The target is bacterial riboflavin synthase.

Target sequence: MFSGLVEAVGRLRSRTPRSGGARLEVECALAGEPLRHGESVAVNGVCLTVAASGAHGFAADLSPETLSRTTLGRVPVGGRVNVERALRVTDRLGGHIVLGHVDATAAVRAVQLLEAFRVLRVALPPALAPEVAEKGSVAVDGVSLTVAAVGGDWFEVAVIPATLEGTTLKDRRVGDLVNLETDVLAKYVRRALGEGRASLETVLAGWGHAEG

Starting minibinder: MRFSRRDRRALRRRARRYVRKVFKALDEGDEEALARALEKDRAEFTRLFLRAMQRAERRARRR

Computed backbone of the complex, before any changes:
């Protein structure tokens, strides 16, 4: 589980096919304790399990589903990625929950440059539209952002200078695909509004262990 | 991950409370109440969700 506060921008060193999935090797420098085998790490907002780590980065395995449903199958070797280690149980509470379970990929439709700021307009898949609201939170490539505006099939985020400098978002151009994860609170609100007696167990089973 | 019955119930109750406060603030045109609901009730939901996840993870490790 993550906060959407990216800790480092890494580089994809390799992506090697493995039984329909792949192994990623990511070069990055994280402050603090080294990543450990079996630890969770987010790469562009995708929760991965560390398979190996060292002084210069880590390796993680991707399922076929992850390759097909996220941008991780498309990042070129040598490309930059956002990296965040999983929250510890004792970490500060509050802010935006990022599970690292990407809901969709979407295209950047516009980039507006405002001196030190950028406004990104991103396509909003119809299936996610009820879960994205002005002043709400959304994760874009694992970066927690506040929604500035919502249209019929798009939303906008304003990216402040510190976030531009500390993430891959400064490199985004019109036509680029990004990973989207809507806020888990928005999913709960959608159920409460849409069905009145929405099955919370169904939503929770989708994020964790299926109950059958 | 499987949440306990108690945790699922708590999360549902918190989400319904959030929805009620938001609609009440919108109906009354109370922008300050809306801002408080978005901030405070979101933070409380977040804490409950994180604790539920922690409990579910501990149970999964014992299996």
């Amino acid at each position: 589980m993550f906060s959407g506060l990216v800790e480092a921008v890494g580089r994809l060193r390799s992506r090697t096919p493995r039984s329909g999935g792949a192994r990623l090797e990511v070069e990055c420098a994280l402050a603090g304790e080294p990543l450990r085998h079996g630890e969770s790490v987010a790469v562009n907002g995708v929760c991965l399990t560390v398979a190996a780590s060292g002084a210069h980065g880590f390796a993680a395995d991707l399922s076929p589903e992850t390759l097909s449903r996220t941008t991780l199958g498309r990042v070129p070797v040598g490309g930059r990625v956002n990296v965040e280690r999983a929250l510890r149980v004792t970490d500060r509470l509050g802010g935006h929950i990022v599970l690292g379970h990407v809901d969709a990929t979407a295209a950047v439709r516009a980039v507006q440059l405002l001196e030190a700021f950028r406004v990104l307009r991103v396509a909003l898949p119809p299936a996610l539209a009820p879960e994205v609201a002005e002043k709400g939170s959304v994760a874009v490539d694992g970066v927690s952002l506040t929604v500035a505006a919502v249209g019929g099939d798009w939303f906008e985020v304003a990216v402040i200078p510190a976030t531009l400098e500390g993430t891959t978002l400064k490199d985004r151009r019109v036509g680029d695909l990004v990973n989207l994860e809507t806020d888990v609170l928005a999913k709960y609100v959608r159920r409460a509004l849409g069905e009145g007696r929405a099955s919370l167990e169904t939503v929770l089973a989708g994020w964790g262990h299926a109950e059958g | 991950m499987r949440f306990s019955r108690r945790d699922r119930r708590a999360l549902r109750r918190r989400a319904r409370r959030y929805v009620r406060k938001v609609f009440k603030a919108l109906d009354e045109g109370d922008e300050e109440a809306l801002a408080r609901a978005l901030e405070k009730d979101r933070a409380e939901f977040t804490r409950l969700f994180l604790r539920a996840m922690q409990r579910a993870e501990r149970r999964a490790r014992r299996r």

All structures here are predicted, and every shift in binding comes from a computational model's assessment of them, not from measurement.

## Step 1: Y18F+R47L

What happens when Y18F+R47L removes a hydroxyl from the binder's helix 1 and a positive charge from helix 2? Computed binding goes down. The model cannot confidently place either the start or the variant on the target, so contacts offer no explanation. The start remains the incumbent, the best design so far.

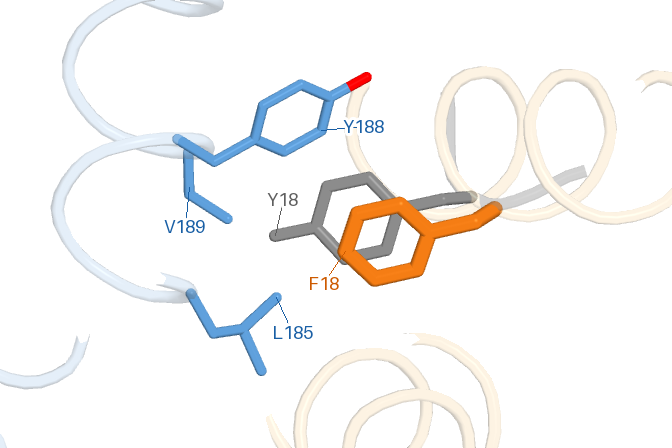
Y18F near target Leu185, Tyr188 and Val189, with the old binder laid onto the new pose, the old side chain gray, the new one orange and target residues blue. These views use one predicted model apiece and draw its polar contacts as dashes; the description keeps to bonds found in a majority of the models.

## Step 2: F3Y+L11S

Does F3Y+L11S, which puts hydroxyls in a binder loop and in helix 1, help? The pair is predicted to diminish binding and is dropped. With no reliable pose before or after, the cause is unclear.

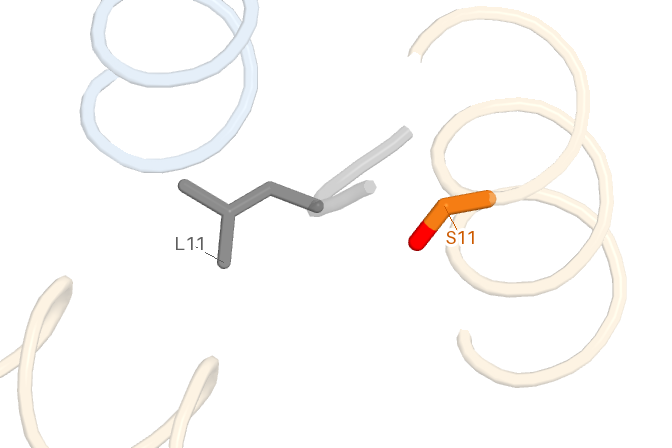
L11S, with the old binder laid onto the new pose and no target residue near enough to draw.

## Step 3: A15Q

What does a longer, polar side chain in helix 1, A15Q, do? The variant is less likely to bind, by the model. Its placement is again too uncertain to interpret, and the binder keeps Ala15.

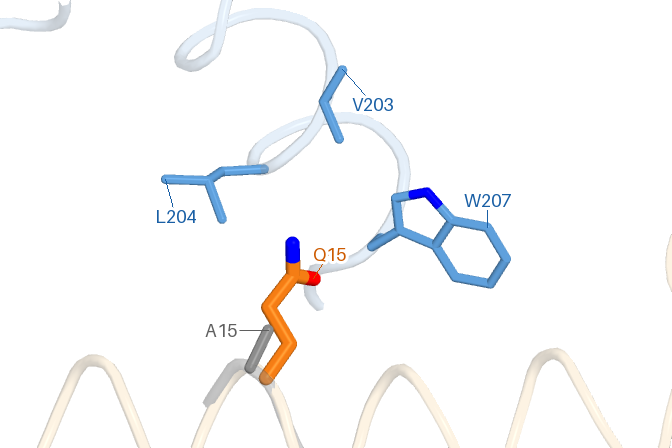
A15Q near target Val203, Leu204 and Trp207, with the old binder laid onto the new pose.

## Step 4: V19A+L50I

How does V19A+L50I fare, trimming a side chain in helix 1 and moving a branch point in helix 2? Computed binding goes up, and this becomes the incumbent.

The binder now has a well-defined pose, with its Ala19 grazing target Val189 and its Ile50 resting against target Met1. The smaller alanine may let helix 1 approach more closely, but either change could be responsible.

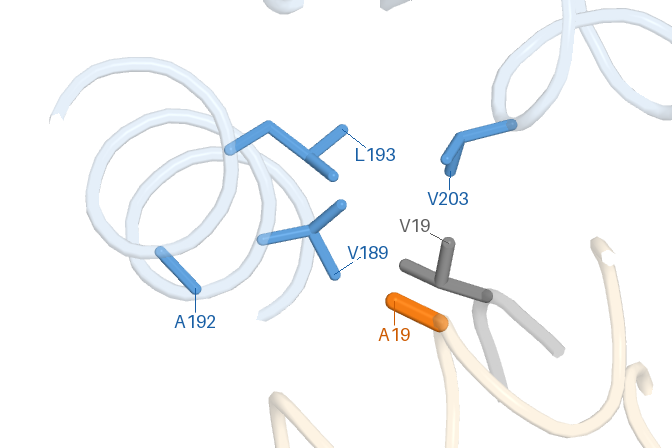
V19A among target Val189, Ala192, Leu193 and Val203.

## Step 5: R42W+T46L

What if R42W+T46L makes helix 2 more hydrophobic? This is expected to reduce affinity sharply, so the incumbent stays.

Binder Arg42 forms a salt bridge with target Asp183 and lies against Leu185, while binder Thr46 meets target Ile97. The variant has no dependable pose. Tryptophan cannot replace the charge pairing, a plausible cause, though Leu46 may contribute.

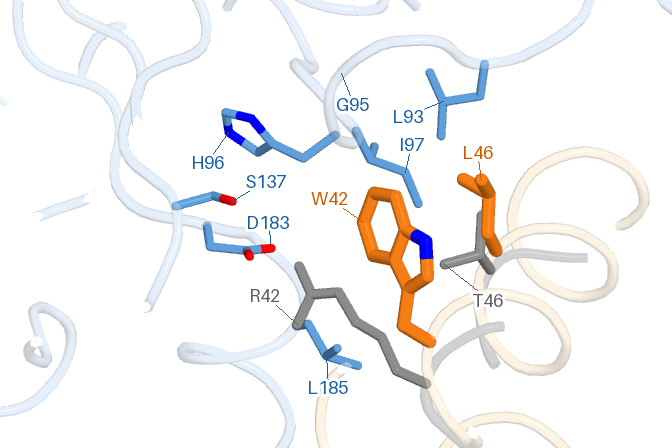
R42W+T46L with nearby target residues, including Ile97, Asp183 and Leu185.

## Step 6: L26S+I50Y

What comes of L26S+I50Y, a serine in helix 1 and an aromatic ring in helix 2? Computed binding is about level, and neither change is kept.

Binder position 26 has no consistent target contact either way. Tyr50 keeps the contact with target Met1, adds Arg88 and Val89, and hydrogen-bonds to the backbone of Leu87 and Val89. Meanwhile, binder Ala15 replaces Tyr18 against target Val189. Extra contacts need not mean better predicted binding.

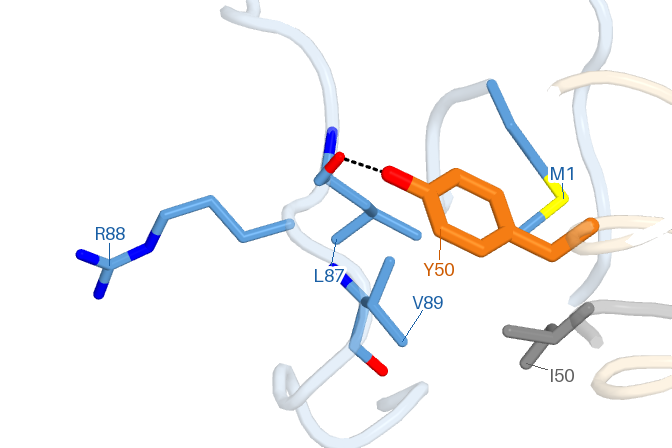
I50Y beside target Met1, Leu87, Arg88 and Val89.

## Step 7: R42F

Can phenylalanine stand in for arginine in helix 2, as R42F? By the model, the variant is far less likely to bind, and it is discarded. Its pose becomes uncertain. A ring could in principle cover target Leu185 but cannot pair with Asp183, so this lone change suggests that the salt bridge matters.

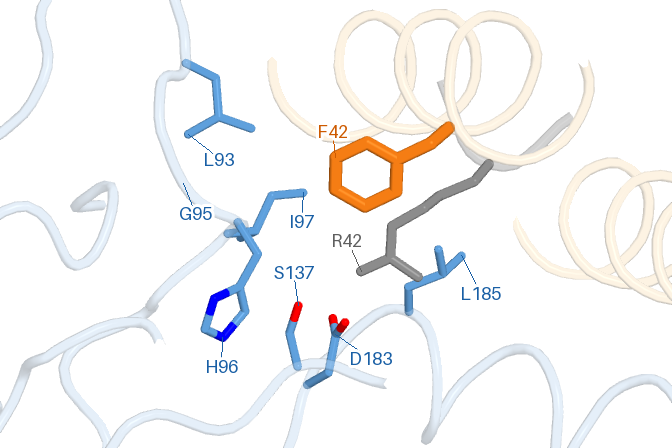
R42F with nearby target residues, including His96, Asp183 and Leu185.

## Step 8: R12W+F49L

What follows when R12W+F49L adds an aromatic side chain to helix 1 and takes one from helix 2? Computed binding falls steeply, and the incumbent stands.

Binder Arg12 sits near target Arg191, a like charge, so replacing it might seem helpful. Binder Phe49, however, nestles against target Ile97, Leu99 and Val184. The variant cannot be placed reliably. Leucine may underfill that hydrophobic patch, tryptophan may be too bulky, or both.

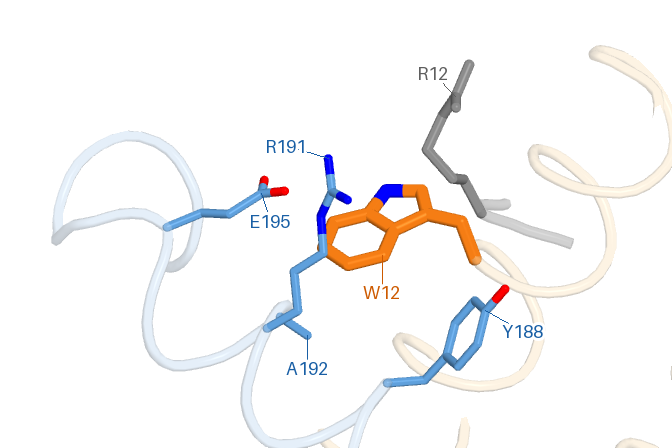
R12W near target Tyr188, Arg191, Ala192 and Glu195.

## Step 9: F3T+L26I

Does F3T+L26I, in a binder loop and helix 1, make a difference? It is predicted to diminish binding greatly and is not carried forward. The model loses confidence in the pose, although binder Phe3 only brushes target Tyr188 and binder Leu26 has no lasting target contact. These contacts do not explain the drop.

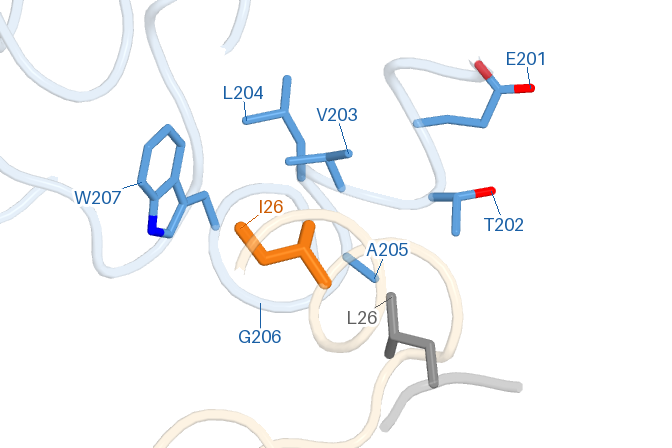
L26I near target residues Glu201 through Trp207, with the variant laid onto the earlier design's pose.

## Step 10: R42G

What if R42G removes this helix 2 side chain altogether? Computed binding goes down, so Arg42 stays. The pose is again unresolved. Glycine offers nothing to target Asp183 or Leu185 and can loosen a helix. Since large rings and tiny glycine all lose here, arginine's charge and reach probably matter more than bulk.

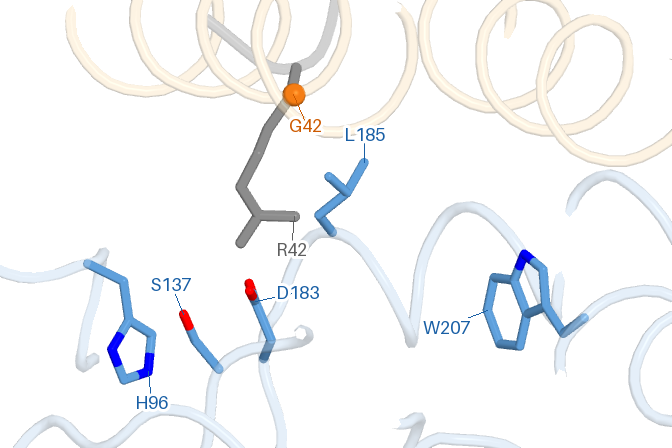
R42G with target His96, Ser137, Asp183, Leu185 and Trp207.

## Step 11: M53Y

How does tyrosine suit the far part of helix 2, in M53Y? The change is expected to enhance affinity and joins the incumbent.

Binder Met53 has no regular partner on the target, whereas Tyr53 lies against target Met1 and hydrogen-bonds to its backbone. The pose shifts, and binder Phe49 reaches that methionine too. A ring tipped with a hydroxyl may anchor this end by combining packing with polar contact.

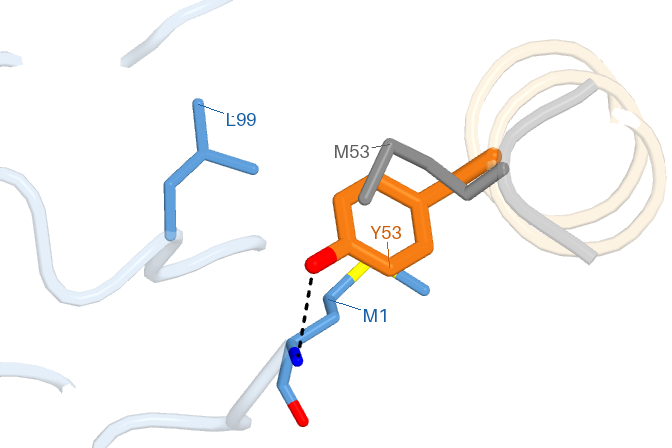
M53Y beside target Met1 and Leu99.

## Step 12: L11H+Y53L

What is the effect of L11H+Y53L, one change in each helix? The binder becomes much less likely to bind, by the model, and both are rejected.

In the incumbent, Leu11 leans on target Tyr188 and Tyr53 holds target Met1; the variant finds no convincing pose. Histidine is more polar than the leucine it replaces, and Leu53 lacks a hydrogen-bonding side chain, so either could be costly.

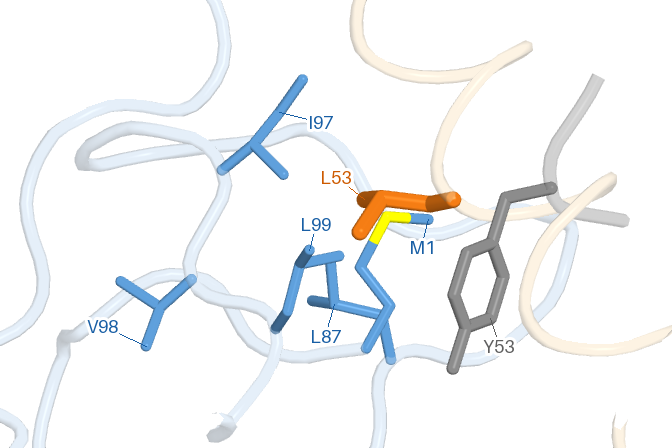
Y53L near target Met1, Ile97 and Leu99, with the variant laid onto the earlier design's pose.

## Step 13: R12L

What does swapping a charge for leucine in helix 1, R12L, bring? Computed binding goes up markedly, giving a new incumbent.

At this point binder Arg12 contacts only target Tyr188. Leu12 keeps that contact and extends to target Arg191 and Ala192. A compact hydrophobic group seems to suit the ring, the arginine's carbon chain and the methyl group, and it may also relieve repulsion from Arg191.

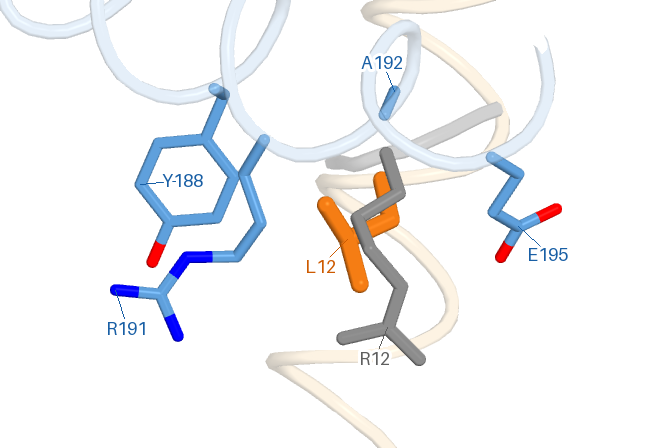
R12L among target Tyr188, Arg191, Ala192 and Glu195.

## Step 14: R8D+A35E

How does the binder respond to an acid in each helix, R8D+A35E? The pair is predicted to boost binding, and both are kept.

Binder Arg8 only skims target Tyr188, but Asp8 hydrogen-bonds to it and forms a salt bridge with target Arg191. Binder position 35 makes no persistent target contact in either design. The contacts point to charge matching by Asp8, although its effect is not isolated.

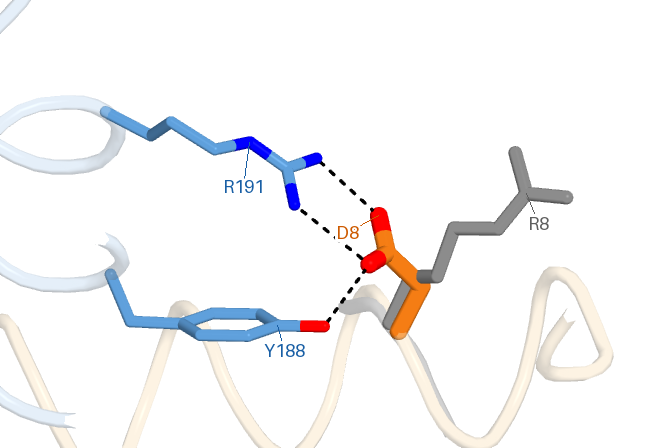
R8D beside target Tyr188 and Arg191.

## Step 15: A15L+R16L

What about two more leucines in helix 1, A15L+R16L? They are expected to reduce affinity severely, leaving the incumbent in place.

Binder Ala15 tucks against target Tyr188 and Val189, while binder Arg16 touches target Ala192 and hydrogen-bonds to its backbone. No trustworthy pose remains afterward. Leu15 may crowd a tight spot, and Leu16 cannot supply that hydrogen bond.

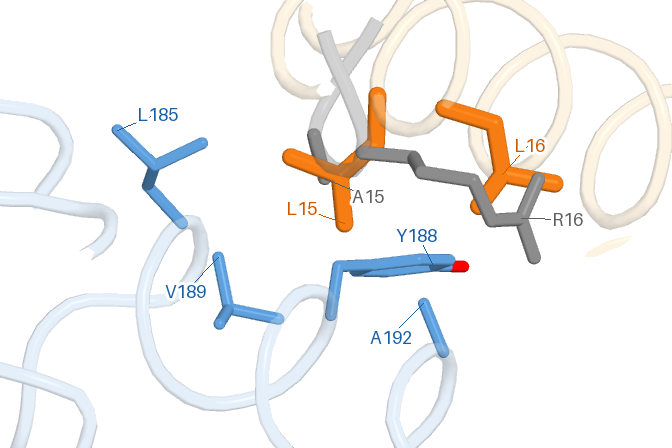
A15L+R16L facing target Leu185, Tyr188, Val189 and Ala192.

## Step 16: L12V+F45V

Will valine serve in both helices, as L12V+F45V? Computed binding goes far down, and neither change is adopted.

Binder Val12 still meets target Tyr188 and Ala192 but misses Arg191. Binder Phe45 spans target Val184, Leu185 and Tyr188, whereas Val45 reaches only Leu185. Elsewhere, binder Phe49 gains target Tyr188 and binder Tyr18 loses target Leu185. The shorter side chains probably leave this target helix poorly covered.

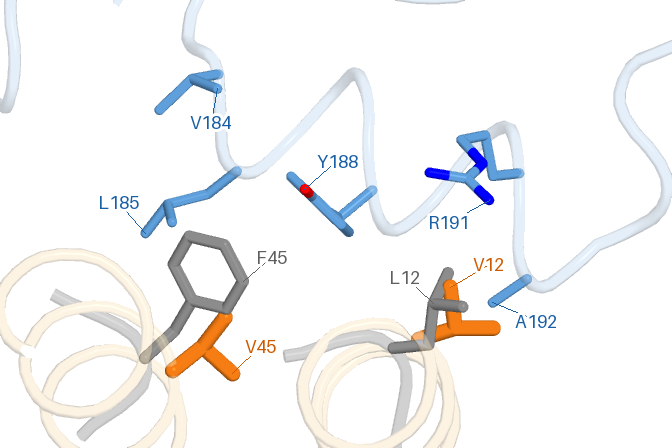
L12V+F45V with target Val184, Leu185, Tyr188, Arg191 and Ala192.

## Step 17: D41E+T46D

What results when D41E+T46D lengthens one acid in helix 2 and adds another? The variant is more likely to bind, by the model, and becomes the incumbent.

Binder position 41 has no stable target contact before or after, and Asp46 sits against target Leu93 and Ile97 just as Thr46 does. The contacts leave this gain unexplained.

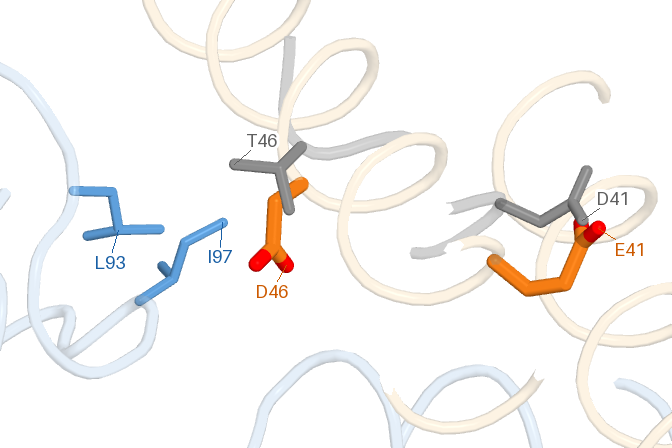
D41E+T46D with target Leu93 and Ile97.

## Step 18: Y18K

How does lysine compare with tyrosine in helix 1, in Y18K? It is predicted to diminish binding heavily, so Tyr18 is retained.

Binder Tyr18 covers target Leu185 and Val189, while Lys18 keeps only Leu185. The pose moves, and binder Leu38 parts from target Lys135. A flexible, charged chain appears to be a poor substitute for a ring on this hydrophobic surface.

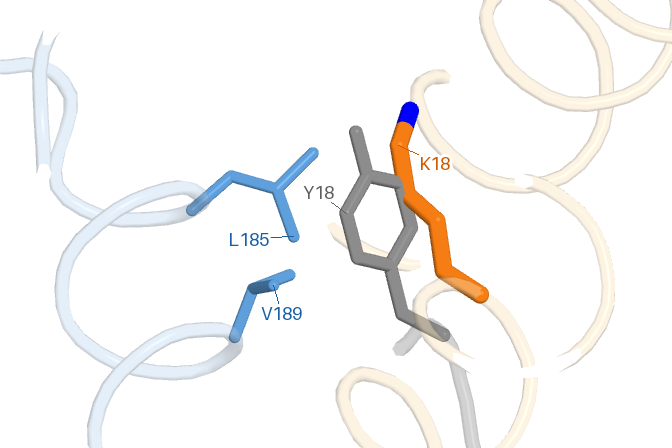
Y18K beside target Leu185 and Val189.

## What this target wants from a binder

The best design comes from step 17 and carries R8D+R12L+V19A+A35E+D41E+T46D+L50I+M53Y. Its computed binding is far above that of the start, and its interface is predicted with confidence.

Final minibinder: MRFSRRDDRALLRRARRYARKVFKALDEGDEEALERALEKERAEFDRLFIRAYQRAERRARRR

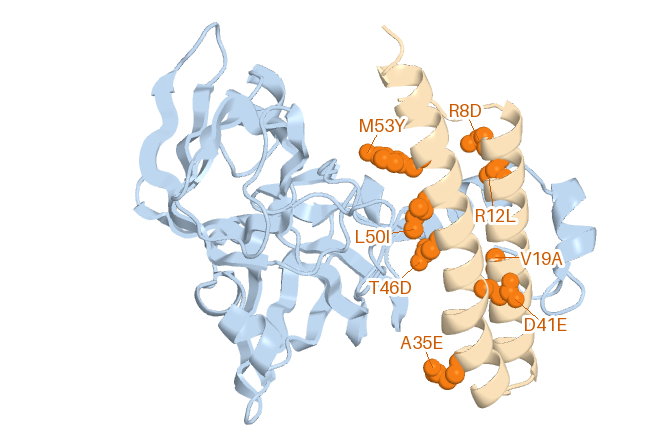
The whole final complex, with the target pale blue, the binder pale orange and side chains that differ from the start as orange spheres.

The predictions favor hydrophobic cover for the target helix running through Val184, Leu185, Tyr188, Val189 and Ala192. The binder supplies leucines at 11 and 12, a small alanine at 15, and aromatic rings at 18 and 45, while its Phe23 meets target Leu193 and Val203. A neighboring target patch of Met1, Ile97 and Leu99 takes large side chains, the binder's Phe49, Ile50 and Tyr53.

Around this core, the model favors matched polar partners. Best supported is binder Arg42 opposite target Asp183. Binder Asp8 pairs with target Arg191 and Tyr188, and binder Arg16 bonds to the backbone of target Ala192. In the final complex, binder Glu35 also forms a salt bridge with target Lys135.

The predictions argue against replacing binder Arg42, putting lysine at 18 or returning to arginine at 12. On the less direct evidence of paired changes, they also discourage shrinking Leu12, Phe45, Phe49 or Tyr53, enlarging Ala15, removing Arg16 and making Leu11 polar.